How does a small helical protein grip a surface where greasy methionine and isoleucine side chains lie among charged ones? It has to cover the nonpolar patches without stranding a charge away from water or a partner. The surface here is a largely helical site on the tail assembly chaperone of Limosilactobacillus mucosae, and the binder is an 85-residue minibinder. All the structures and binding effects below are computed, and only experiments could confirm them.

Target sequence: MIEIDGTSYETKFNYRFYQRVVDNYSTKEQDGFTRLFGELVDANPDALVNGYRYAIDAKTLPSTEAVAEALADSGIYDAEDPFADMFKQIKANGFLALKLKGLMNIEKSGLKRAQEMLSIIKKNKDATEEDIKGAQNQLQMVELQYKSLEKRLKDLSK

Starting binder: SELREFAEELRDILEDSGDVDADELRERADDLFDRAREELSPDEQKELNRQLIRIVQEILRKGPRYGIPDQQLDINHEIAIKRLQ

The predicted pose of the binder on its target:
């Protein structure tokens, strides 16, 4: 529930929320839900403002600035993990949970690609020692990023 | 040089994959490497393979969260595996 100028708004993380995020928060490079998820993982406060805004159970949304001010007044920024409540509500919705699973599968595909690329480069007669080391470093970075993501999502769940 | 022109065309294919039909990109890559086989020396073909490795590694470092679509990463990976195996 968010209070703006004396009006209380319920928040619902449902298909309409998803539609609003995709329609209004997308860039040329990312659909809006992937963008929002990345910001949530990275502890970017923009995820709170925009996530709760698009979850408002009303036909006409308050401005981004109005939502940001209401969130500041609520004390959410002082919480131990401000993002956990929103993440749990997103995960509680079956459609959104399936979308999150899809995003995790995309991250796993990146890890698989890095593993396969290293394997092929090691076997390639034309690859230099620098190419092999580059592929090893890429795999290590992707592994660390994936493990960090898993840990963040586990922390957000509790 | 002729090798440089092939390497630039390869980079264009791999960097262009976000907006273009995947089948079209596969065809462009196949055509490129078929022409390379006929027109480049064995040493130049080896260098083109090294360029493929380096371009794909460069693109993969950025990942989807850094503005490269997962579909582009998939097709680039497919092209590279097909050529480097």
């Amino acid at each position: 529930m968010i209070e703006i100028d004396g009006t209380s708004y319920e928040t619902k993380f449902n298909y309409r929320f998803y539609q609003r995020v995709v329609d209004n928060y997308s860039t040329k490079e990312q659909d809006g839900f992937t963008r929002l998820f990345g910001e949530l993982v990275d502890a970017n406060p923009d995820a709170l403002v925009n996530g709760y805004r698009y979850a408002i159970d009303a036909k006409t949304l308050p401005s981004t600035e109005a939502v940001a001010e209401a969130l500041a007044d609520s004390g959410i920024y002082d919480a131990e993990d401000p993002f956990a409540d929103m993440f749990k509500q997103i995960k509680a919705n079956g459609f959104l949970a399936l979308k999150l699973k899809g995003l995790m599968n995309i991250e796993k595909s990146g890890l698989k690609r890095a593993q396969e690329m290293l394997s092929i480069i090691k076997k390639n007669k034309d690859a230099t020692e620098e190419d092999i080391k580059g592929a090893q470093n890429q795999l290590q970075m992707v592994e660390l990023q994936y493990k960090s993501l898993e840990k963040r999502l586990k922390d957000l769940s509790k | 040089s002729e090798l440089r022109e092939f390497a630039e065309e390869l980079r264009d294919i791999l960097e262009d994959s976000g907006d273009v039909d995947a089948d079209e990109l596969r065809e462009r890559a196949d055509d490129l490497f078929d022409r390379a086989r006929e027109e480049l020396s064995p040493d130049e073909q080896k260098e083109l393979n090294r360029q493929l490795i380096r371009i794909v590694q460069e693109i993969l470092r950025k990942g989807p969260r850094y503005g490269i679509p997962d579909q582009q990463l998939d097709i680039n990976h497919e092209i590279a595996i097909k050529r480097l195996q």

At the start, binder helix 3 lays Ile53 against target Ile121, while helix 4 runs along target Arg113, Met117 and Ile120. A loop joins the two helices. Each trial modifies the running best, and its changes are kept only if it beats that design.

Trial 1 makes R50H, R61S, D70E and D74E, and predicted binding is improved. In helix 3, Arg50 hydrogen bonds to the backbone of target Asp126, whereas His50 bonds to Asp131. Position 61 only grazes the target either way. In helix 4, both glutamates preserve the salt bridges to target Arg113, and the longer Glu70 also reaches Ile106, as does binder Pro64. That added packing may help, though the changes cannot be credited separately. All four carry forward.

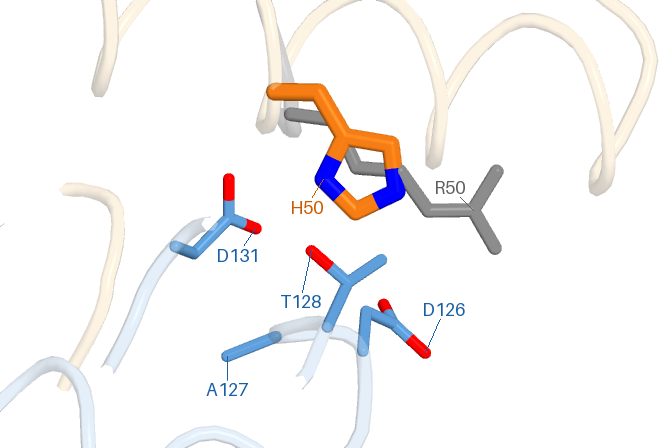
R50H, with the old side chain gray, the new one orange, and target Asp126, Ala127, Thr128 and Asp131 blue. Dashes in these pictures mark polar contacts in a single prediction; the discussion ignores those that don't recur across predictions.

Trial 2 brings H50M and Q57L, and the modelled interface improves greatly. Met50 gives up the histidine's hydrogen bond to pack against target Ile121, Ala127 and Asp131. Further along helix 3, Gln57 only skimmed the surface, while Leu57 settles against target Ala114, Met117, Ala135 and Gln138. The binder shifts, and its Arg54 now pairs with Asp131. Covering this mostly nonpolar stretch with hydrophobic side chains is the likely benefit. Both changes join the running best.

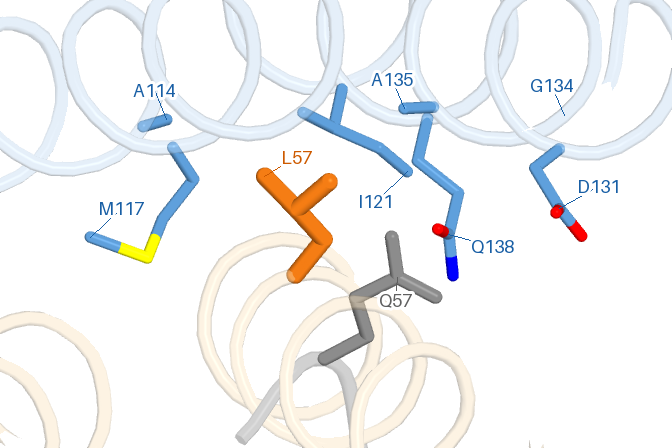
Q57L among target Ala114, Met117, Ile121, Ala135 and Gln138.

In trial 3, L57M, Y66F, L73Y and H77R have a strongly negative predicted effect. Met57 adds target Leu139, and both Tyr73 and Arg77 make polar contacts with target Glu116. In the loop, however, Phe66 loses the tyrosine's contacts with target Gly38 and Leu149, and binder Arg65 lets go of Glu107. The loop's losses may outweigh the gains on the helices.

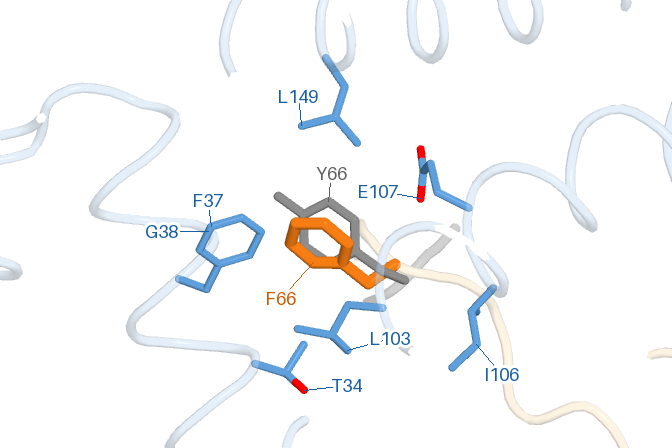
Y66F beside target Thr34, Phe37, Gly38, Leu103 and Leu149.

Trial 4 tries S61E and E74D, and predicted binding is reduced. Asp74 forms a salt bridge with target Arg113, which Glu74 now only brushes. Glu61 still touches target Met141 but lacks the serine's backbone hydrogen bond with Gln145, and binder Arg65 loses Gly110, Val142 and Gln145. A larger, charged residue at 61 may unsettle the nearby loop.

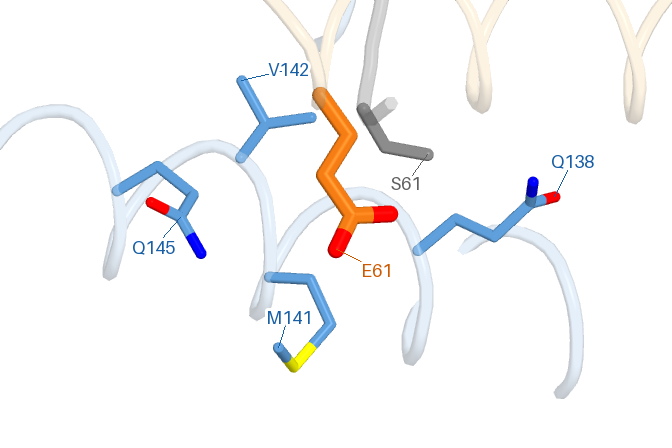
S61E near target Gln138, Met141, Val142 and Gln145.

With L60M and E70D in trial 5, the modelled interface deteriorates sharply. Met60 covers target Arg113 and Ala114 as leucine did, and Asp70 keeps Ile106 while gaining a salt bridge to Arg113. These contacts do not explain the drop. It may instead reflect a shift in pose, in which binder Arg54 and Arg65 lose backbone hydrogen bonds with Gln138 and Glu107.

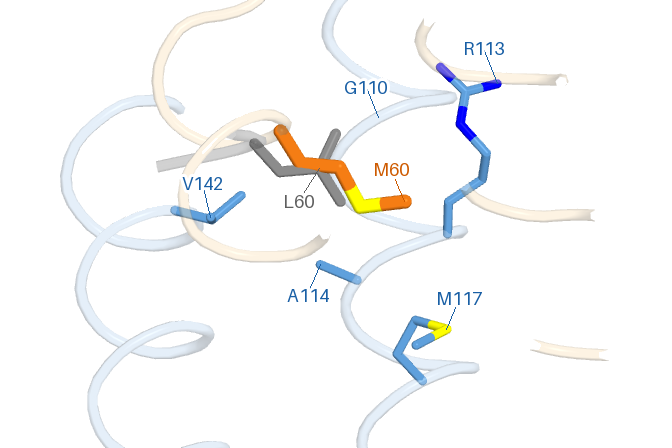
L60M beside target Gly110, Arg113, Ala114 and Met117.

Trial 6 combines M50H, R54K, Y66E and I81V, and the design is less likely to bind, by the model. His50 trades packing on target Ile121 and Ala127 for Thr128 and a hydrogen bond to Asp131. Lys54 drops the arginine's salt bridge, while Val81 still meets Ile120. Glu66 abandons the patch around target Phe37, Leu103 and Leu149, a surface that should suit an aromatic ring better than a carboxylate.

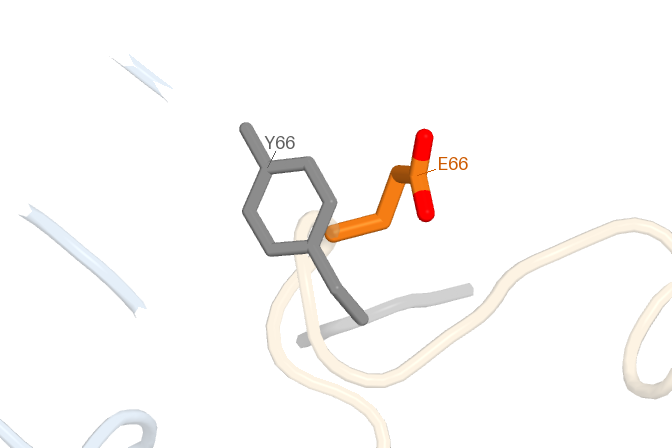
Y66E, with the old binder laid onto the new pose and no target residue close enough to draw.

Trial 7 takes just M50H and Y66E, and the predicted effect is strongly negative. Again His50 leaves target Ile121 and Glu66 leaves the Phe37 patch, and in the shifted pose even the unchanged Arg54 loses Asp131. This pair is therefore damaging without the previous trial's other changes. Why those should soften the loss is unclear from the contacts.

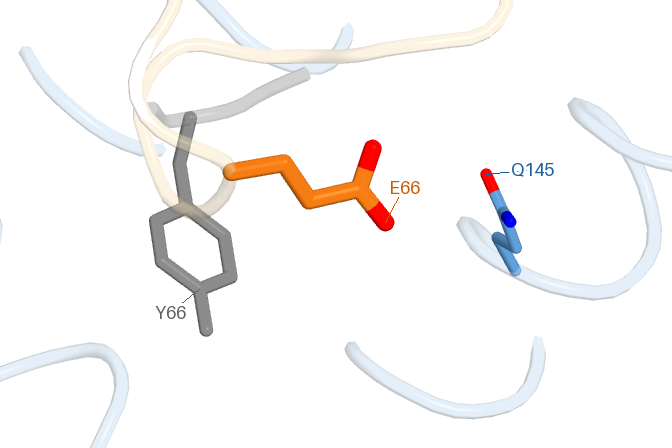
Y66E near target Gln145, with the old binder laid onto the new pose.

R65I and E74F, in trial 8, are expected to reduce affinity substantially. Arg65 had a salt bridge to target Glu107 and a hydrogen bond to Gln145, neither of which an isoleucine side chain can supply. Ile65 moves onto Phe37 and Leu149, and binder Tyr66 loses Thr34, Phe37 and Gly38. Phe74, like the glutamate, hardly touches the target, so the rearranged loop is the likelier cause.

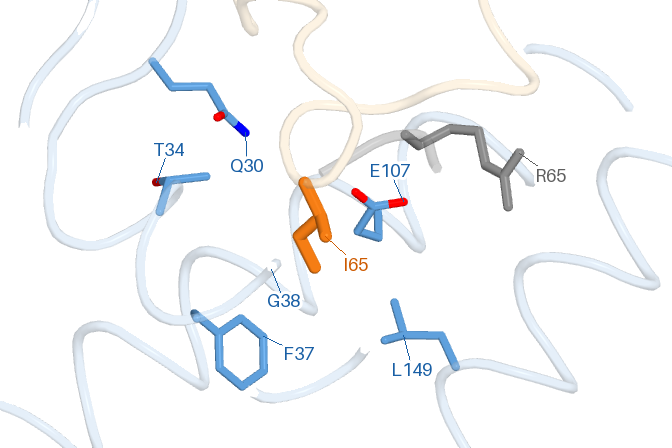
R65I by target Phe37, Glu107 and Leu149, with the old binder laid onto the new pose.

Trial 9 pairs I68V with L73F, and predicted binding is much reduced. The shorter Val68 loses a faint contact with target Ile106, while Phe73 packs on Ile106 and Gly110, more than leucine managed. But the binder shifts, parting its Leu57 from Met117 and breaking the Ser61 backbone hydrogen bond with Gln145. Bulk at the edge may be prying the central contacts apart.

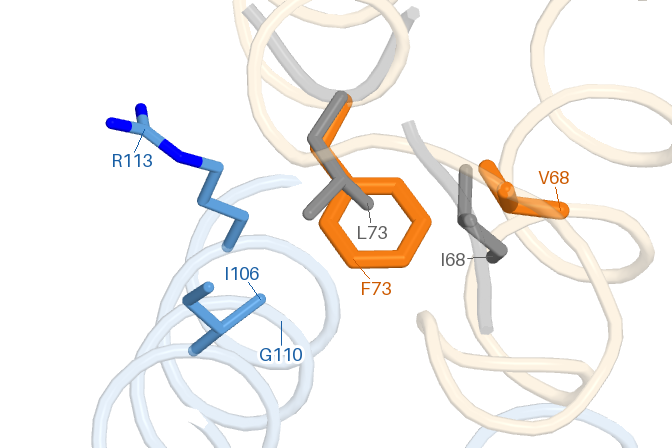
L73F and I68V near target Ile106, Gly110 and Arg113.

Trial 10 introduces L57E, L60H, S61E and L73I, and the modelled interface deteriorates badly. Glu57 and His60 scarcely touch the surface around target Ala114 that the leucines covered, and Glu61 loses steady contact. Ile73 does pack on Arg113. Polar groups probably cannot repay the cost of shedding water against such a nonpolar floor.

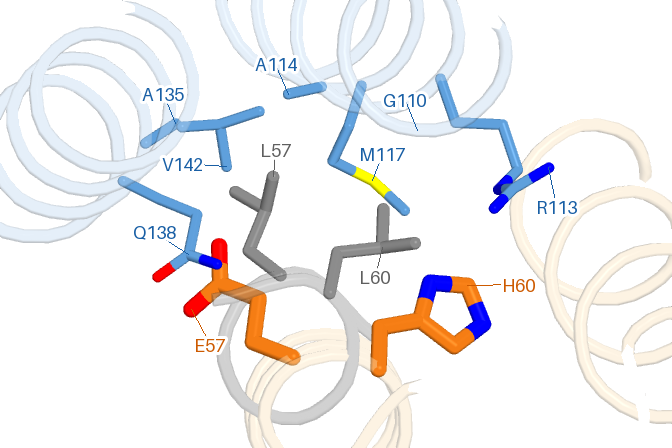
L57E and L60H by target Arg113, Ala114, Met117, Ala135 and Gln138.

After M50L, I68V, L73M and E74L in trial 11, the model rates the design far less likely to bind. Leu50 retains only target Asp131, losing Ile121 and Ala127, so methionine's reach may matter as well as its hydrophobicity. Val68 loses contact, and the packing of Met73 on Ile106 and Leu74 on Arg113 comes with a shift that costs binder Ser61 and Arg65 their backbone hydrogen bonds to Gln145 and Glu107.

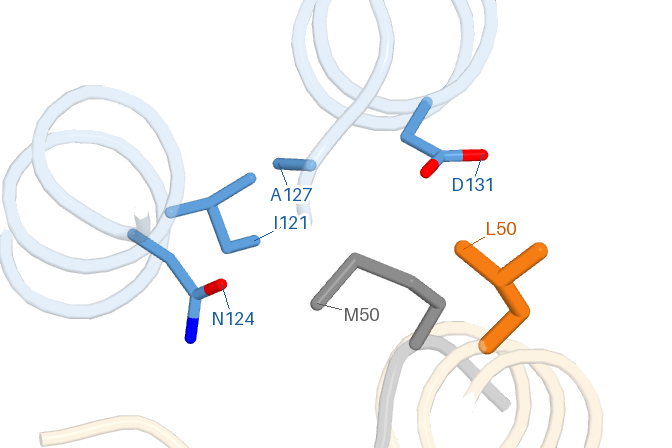
M50L near target Ile121, Asn124, Ala127 and Asp131.

For trial 12, V56A, L57F, E70Q and L73F, the predicted effect is heavily negative. Ala56 and Gln70 keep their predecessors' partners, target Met117 and Ile106. Phe57 adds Leu139, and Phe73 packs on Ile106 and Gly110. Yet binder Arg54 and Ser61 lose backbone hydrogen bonds as the pose moves, suggesting that the rings fit only by displacing helix 3.

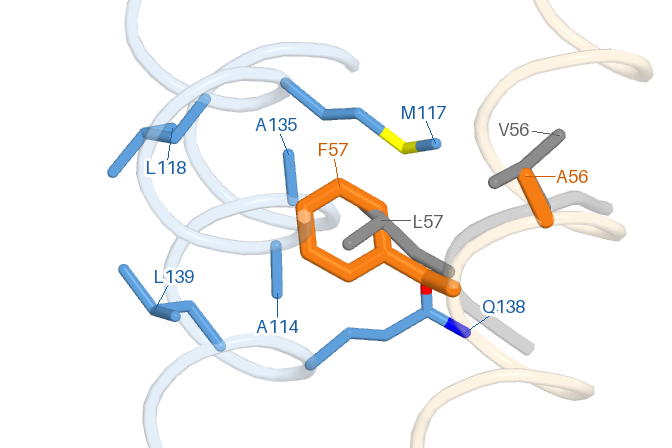
L57F and V56A by target Ala114, Met117, Ala135, Gln138 and Leu139.

Trial 13 makes L57M, R65M, H77F and L84I, which are expected to reduce affinity greatly. Met57 again reaches target Leu139, and Ile84 stays on Ile120. Met65 exchanges the Glu107 salt bridge for packing on Phe37, Val41 and Leu149, while Phe77 keeps the histidine's packing without its hydrogen bond to Glu116. Leaving both glutamates without these polar partners is a plausible cost.

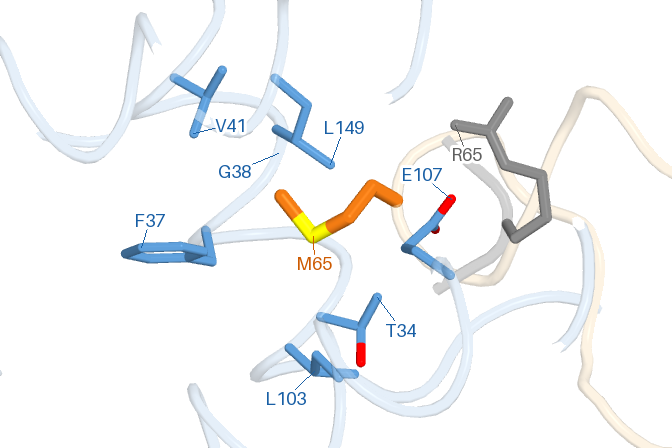
R65M by target Phe37, Val41, Glu107 and Leu149, with the old binder laid onto the new pose.

Under M50K and L73M in trial 14, predicted binding falls a long way. The binder adopts a different pose, with neither new residue in steady contact. Leu73 was peripheral but Met50 covered target Ile121 and Ala127, so the charge at 50 is the stronger suspect, despite acidic Asp131 nearby.

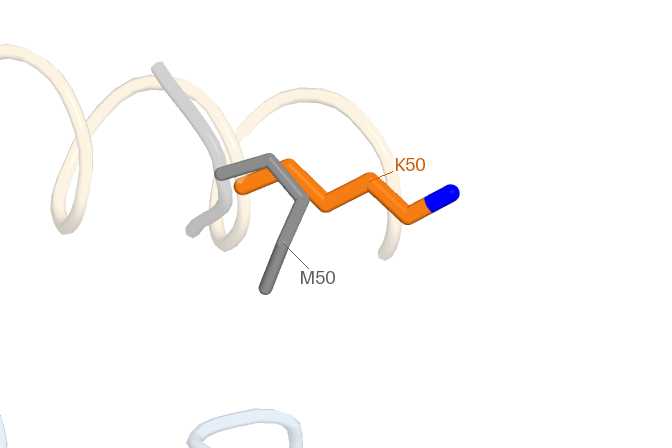
M50K, with the old binder laid onto the new pose and no target residue within drawing range.

Trial 15 tests R54Q, L60F, S61P and Q85N, and the predicted effect is severely negative. The model cannot place this binder reliably, so its new contacts are unknown. Glutamine lacks the charge that paired Arg54 with target Asp131, and proline could distort helix 3 beside Leu60, but both explanations are conjecture.

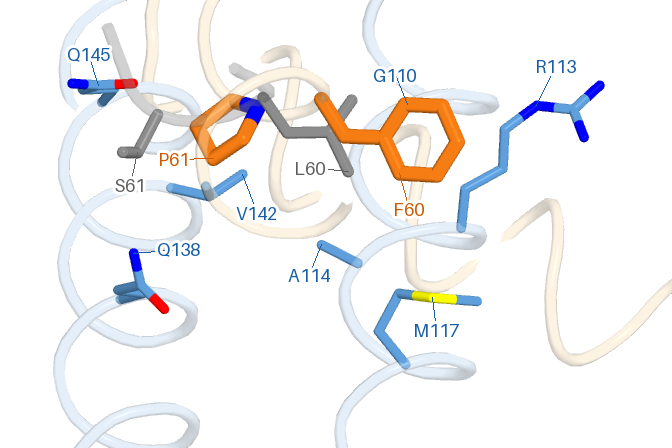
L60F and S61P laid onto the earlier design's pose, near target Arg113, Ala114, Gln138 and Gln145.

In trial 16, with L60F, Y66W, I68M and L73P, the modelled interface deteriorates. The binder docks differently, and Phe60 takes over the target Ala114, Met117 and Ala135 site that Leu57 held. Trp66 moves toward Leu111 and Val142, Met68 covers Phe37 and Leu149, and Pro73 makes no steady contact. Refilling the hydrophobic patches with other residues may limit the damage.

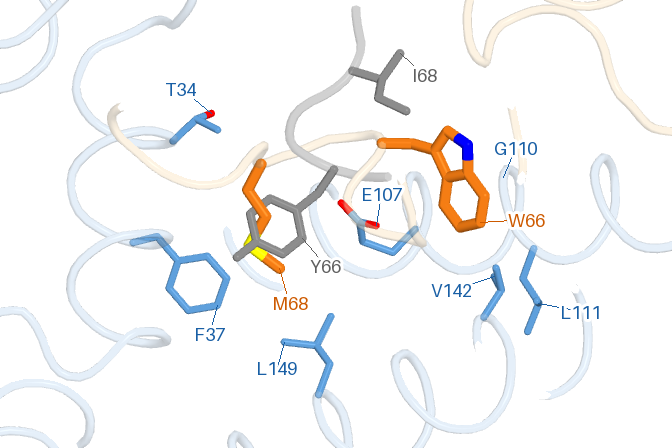
Y66W and I68M among target Phe37, Glu107, Leu111, Val142 and Leu149.

Trial 17 applies A80K and I81G, leaving the design much less likely to bind, by the model. Ala80 sat against target Met117 and Ile81 against Ile120, and both contacts vanish in a different pose. Lysine is probably too long and polar for that spot, while glycine offers no side chain and tends to weaken helices.

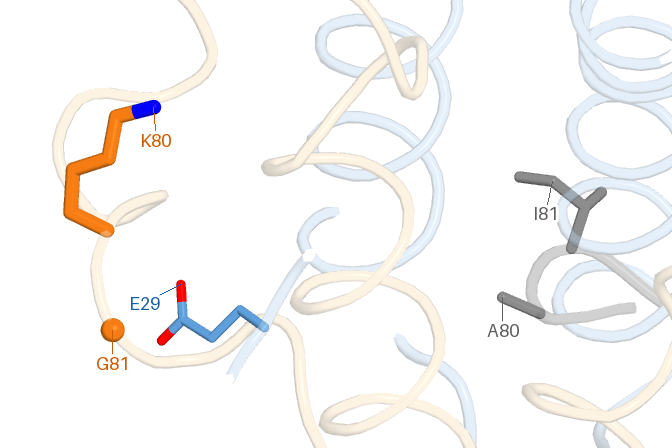
I81G and A80K with target Glu29, the old binder laid onto the new pose.

With G63Q and L73T in trial 18, predicted binding is sharply reduced. Gly63 and Leu73 only grazed the target, and their replacements make no steady contact in a different pose. Such faint contacts explain little, though the loop may need glycine's backbone freedom.

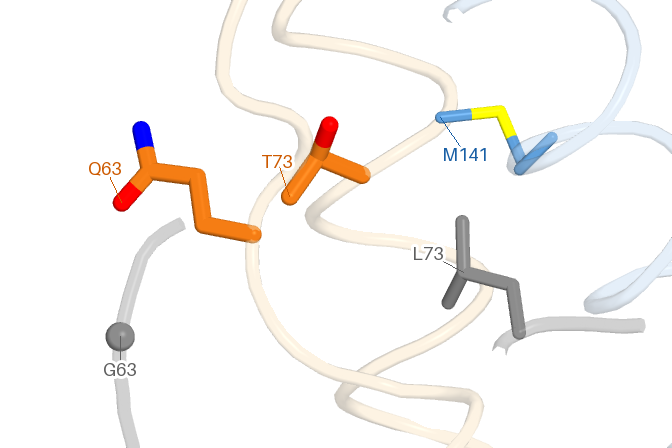
G63Q and L73T with target Met141, the old binder laid onto the new pose.

The best design overall is the one from trial 2, which differs from the start by R50M, Q57L, R61S, D70E and D74E. Its modelled interface is confident, and its predicted binding is greatly improved.

Final binder: SELREFAEELRDILEDSGDVDADELRERADDLFDRAREELSPDEQKELNMQLIRIVLEILSKGPRYGIPEQQLEINHEIAIKRLQ

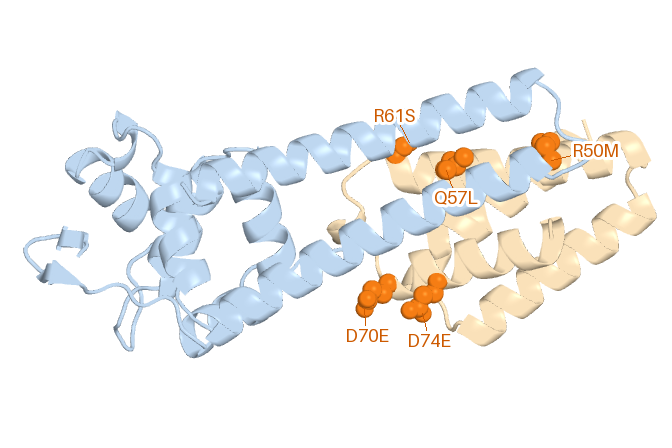
The whole final complex, with the target pale blue, the binder pale orange and side chains that differ from the start as orange spheres.

Because the changes came in groups, the preferences at single positions are inferences. The predictions favor a hydrophobic stripe on binder helix 3: a long, flexible Met50 reaching target Ile121, aliphatic Ile53 and Val56 on Met117, and leucines at 57 and 60 around Ala114. Alongside it, they favor Arg54 paired with target Asp131 and a small serine at 61. In the loop, they favor Gly63, Arg65 bridging target Glu107 and Gln145, and Tyr66 on the Phe37 patch. On helix 4, they favor His77 bonded to target Glu116, a small Ala80 against Met117, and aliphatic Ile81 and Leu84 on Ile120.

The predictions argue against polar or charged residues on the nonpolar patches, hydrophobic replacements for Arg65, and extra bulk at 57 or 73. New contacts at the edge, including salt bridges to target Arg113, do not appear to make up for disturbing helix 3 or the loop.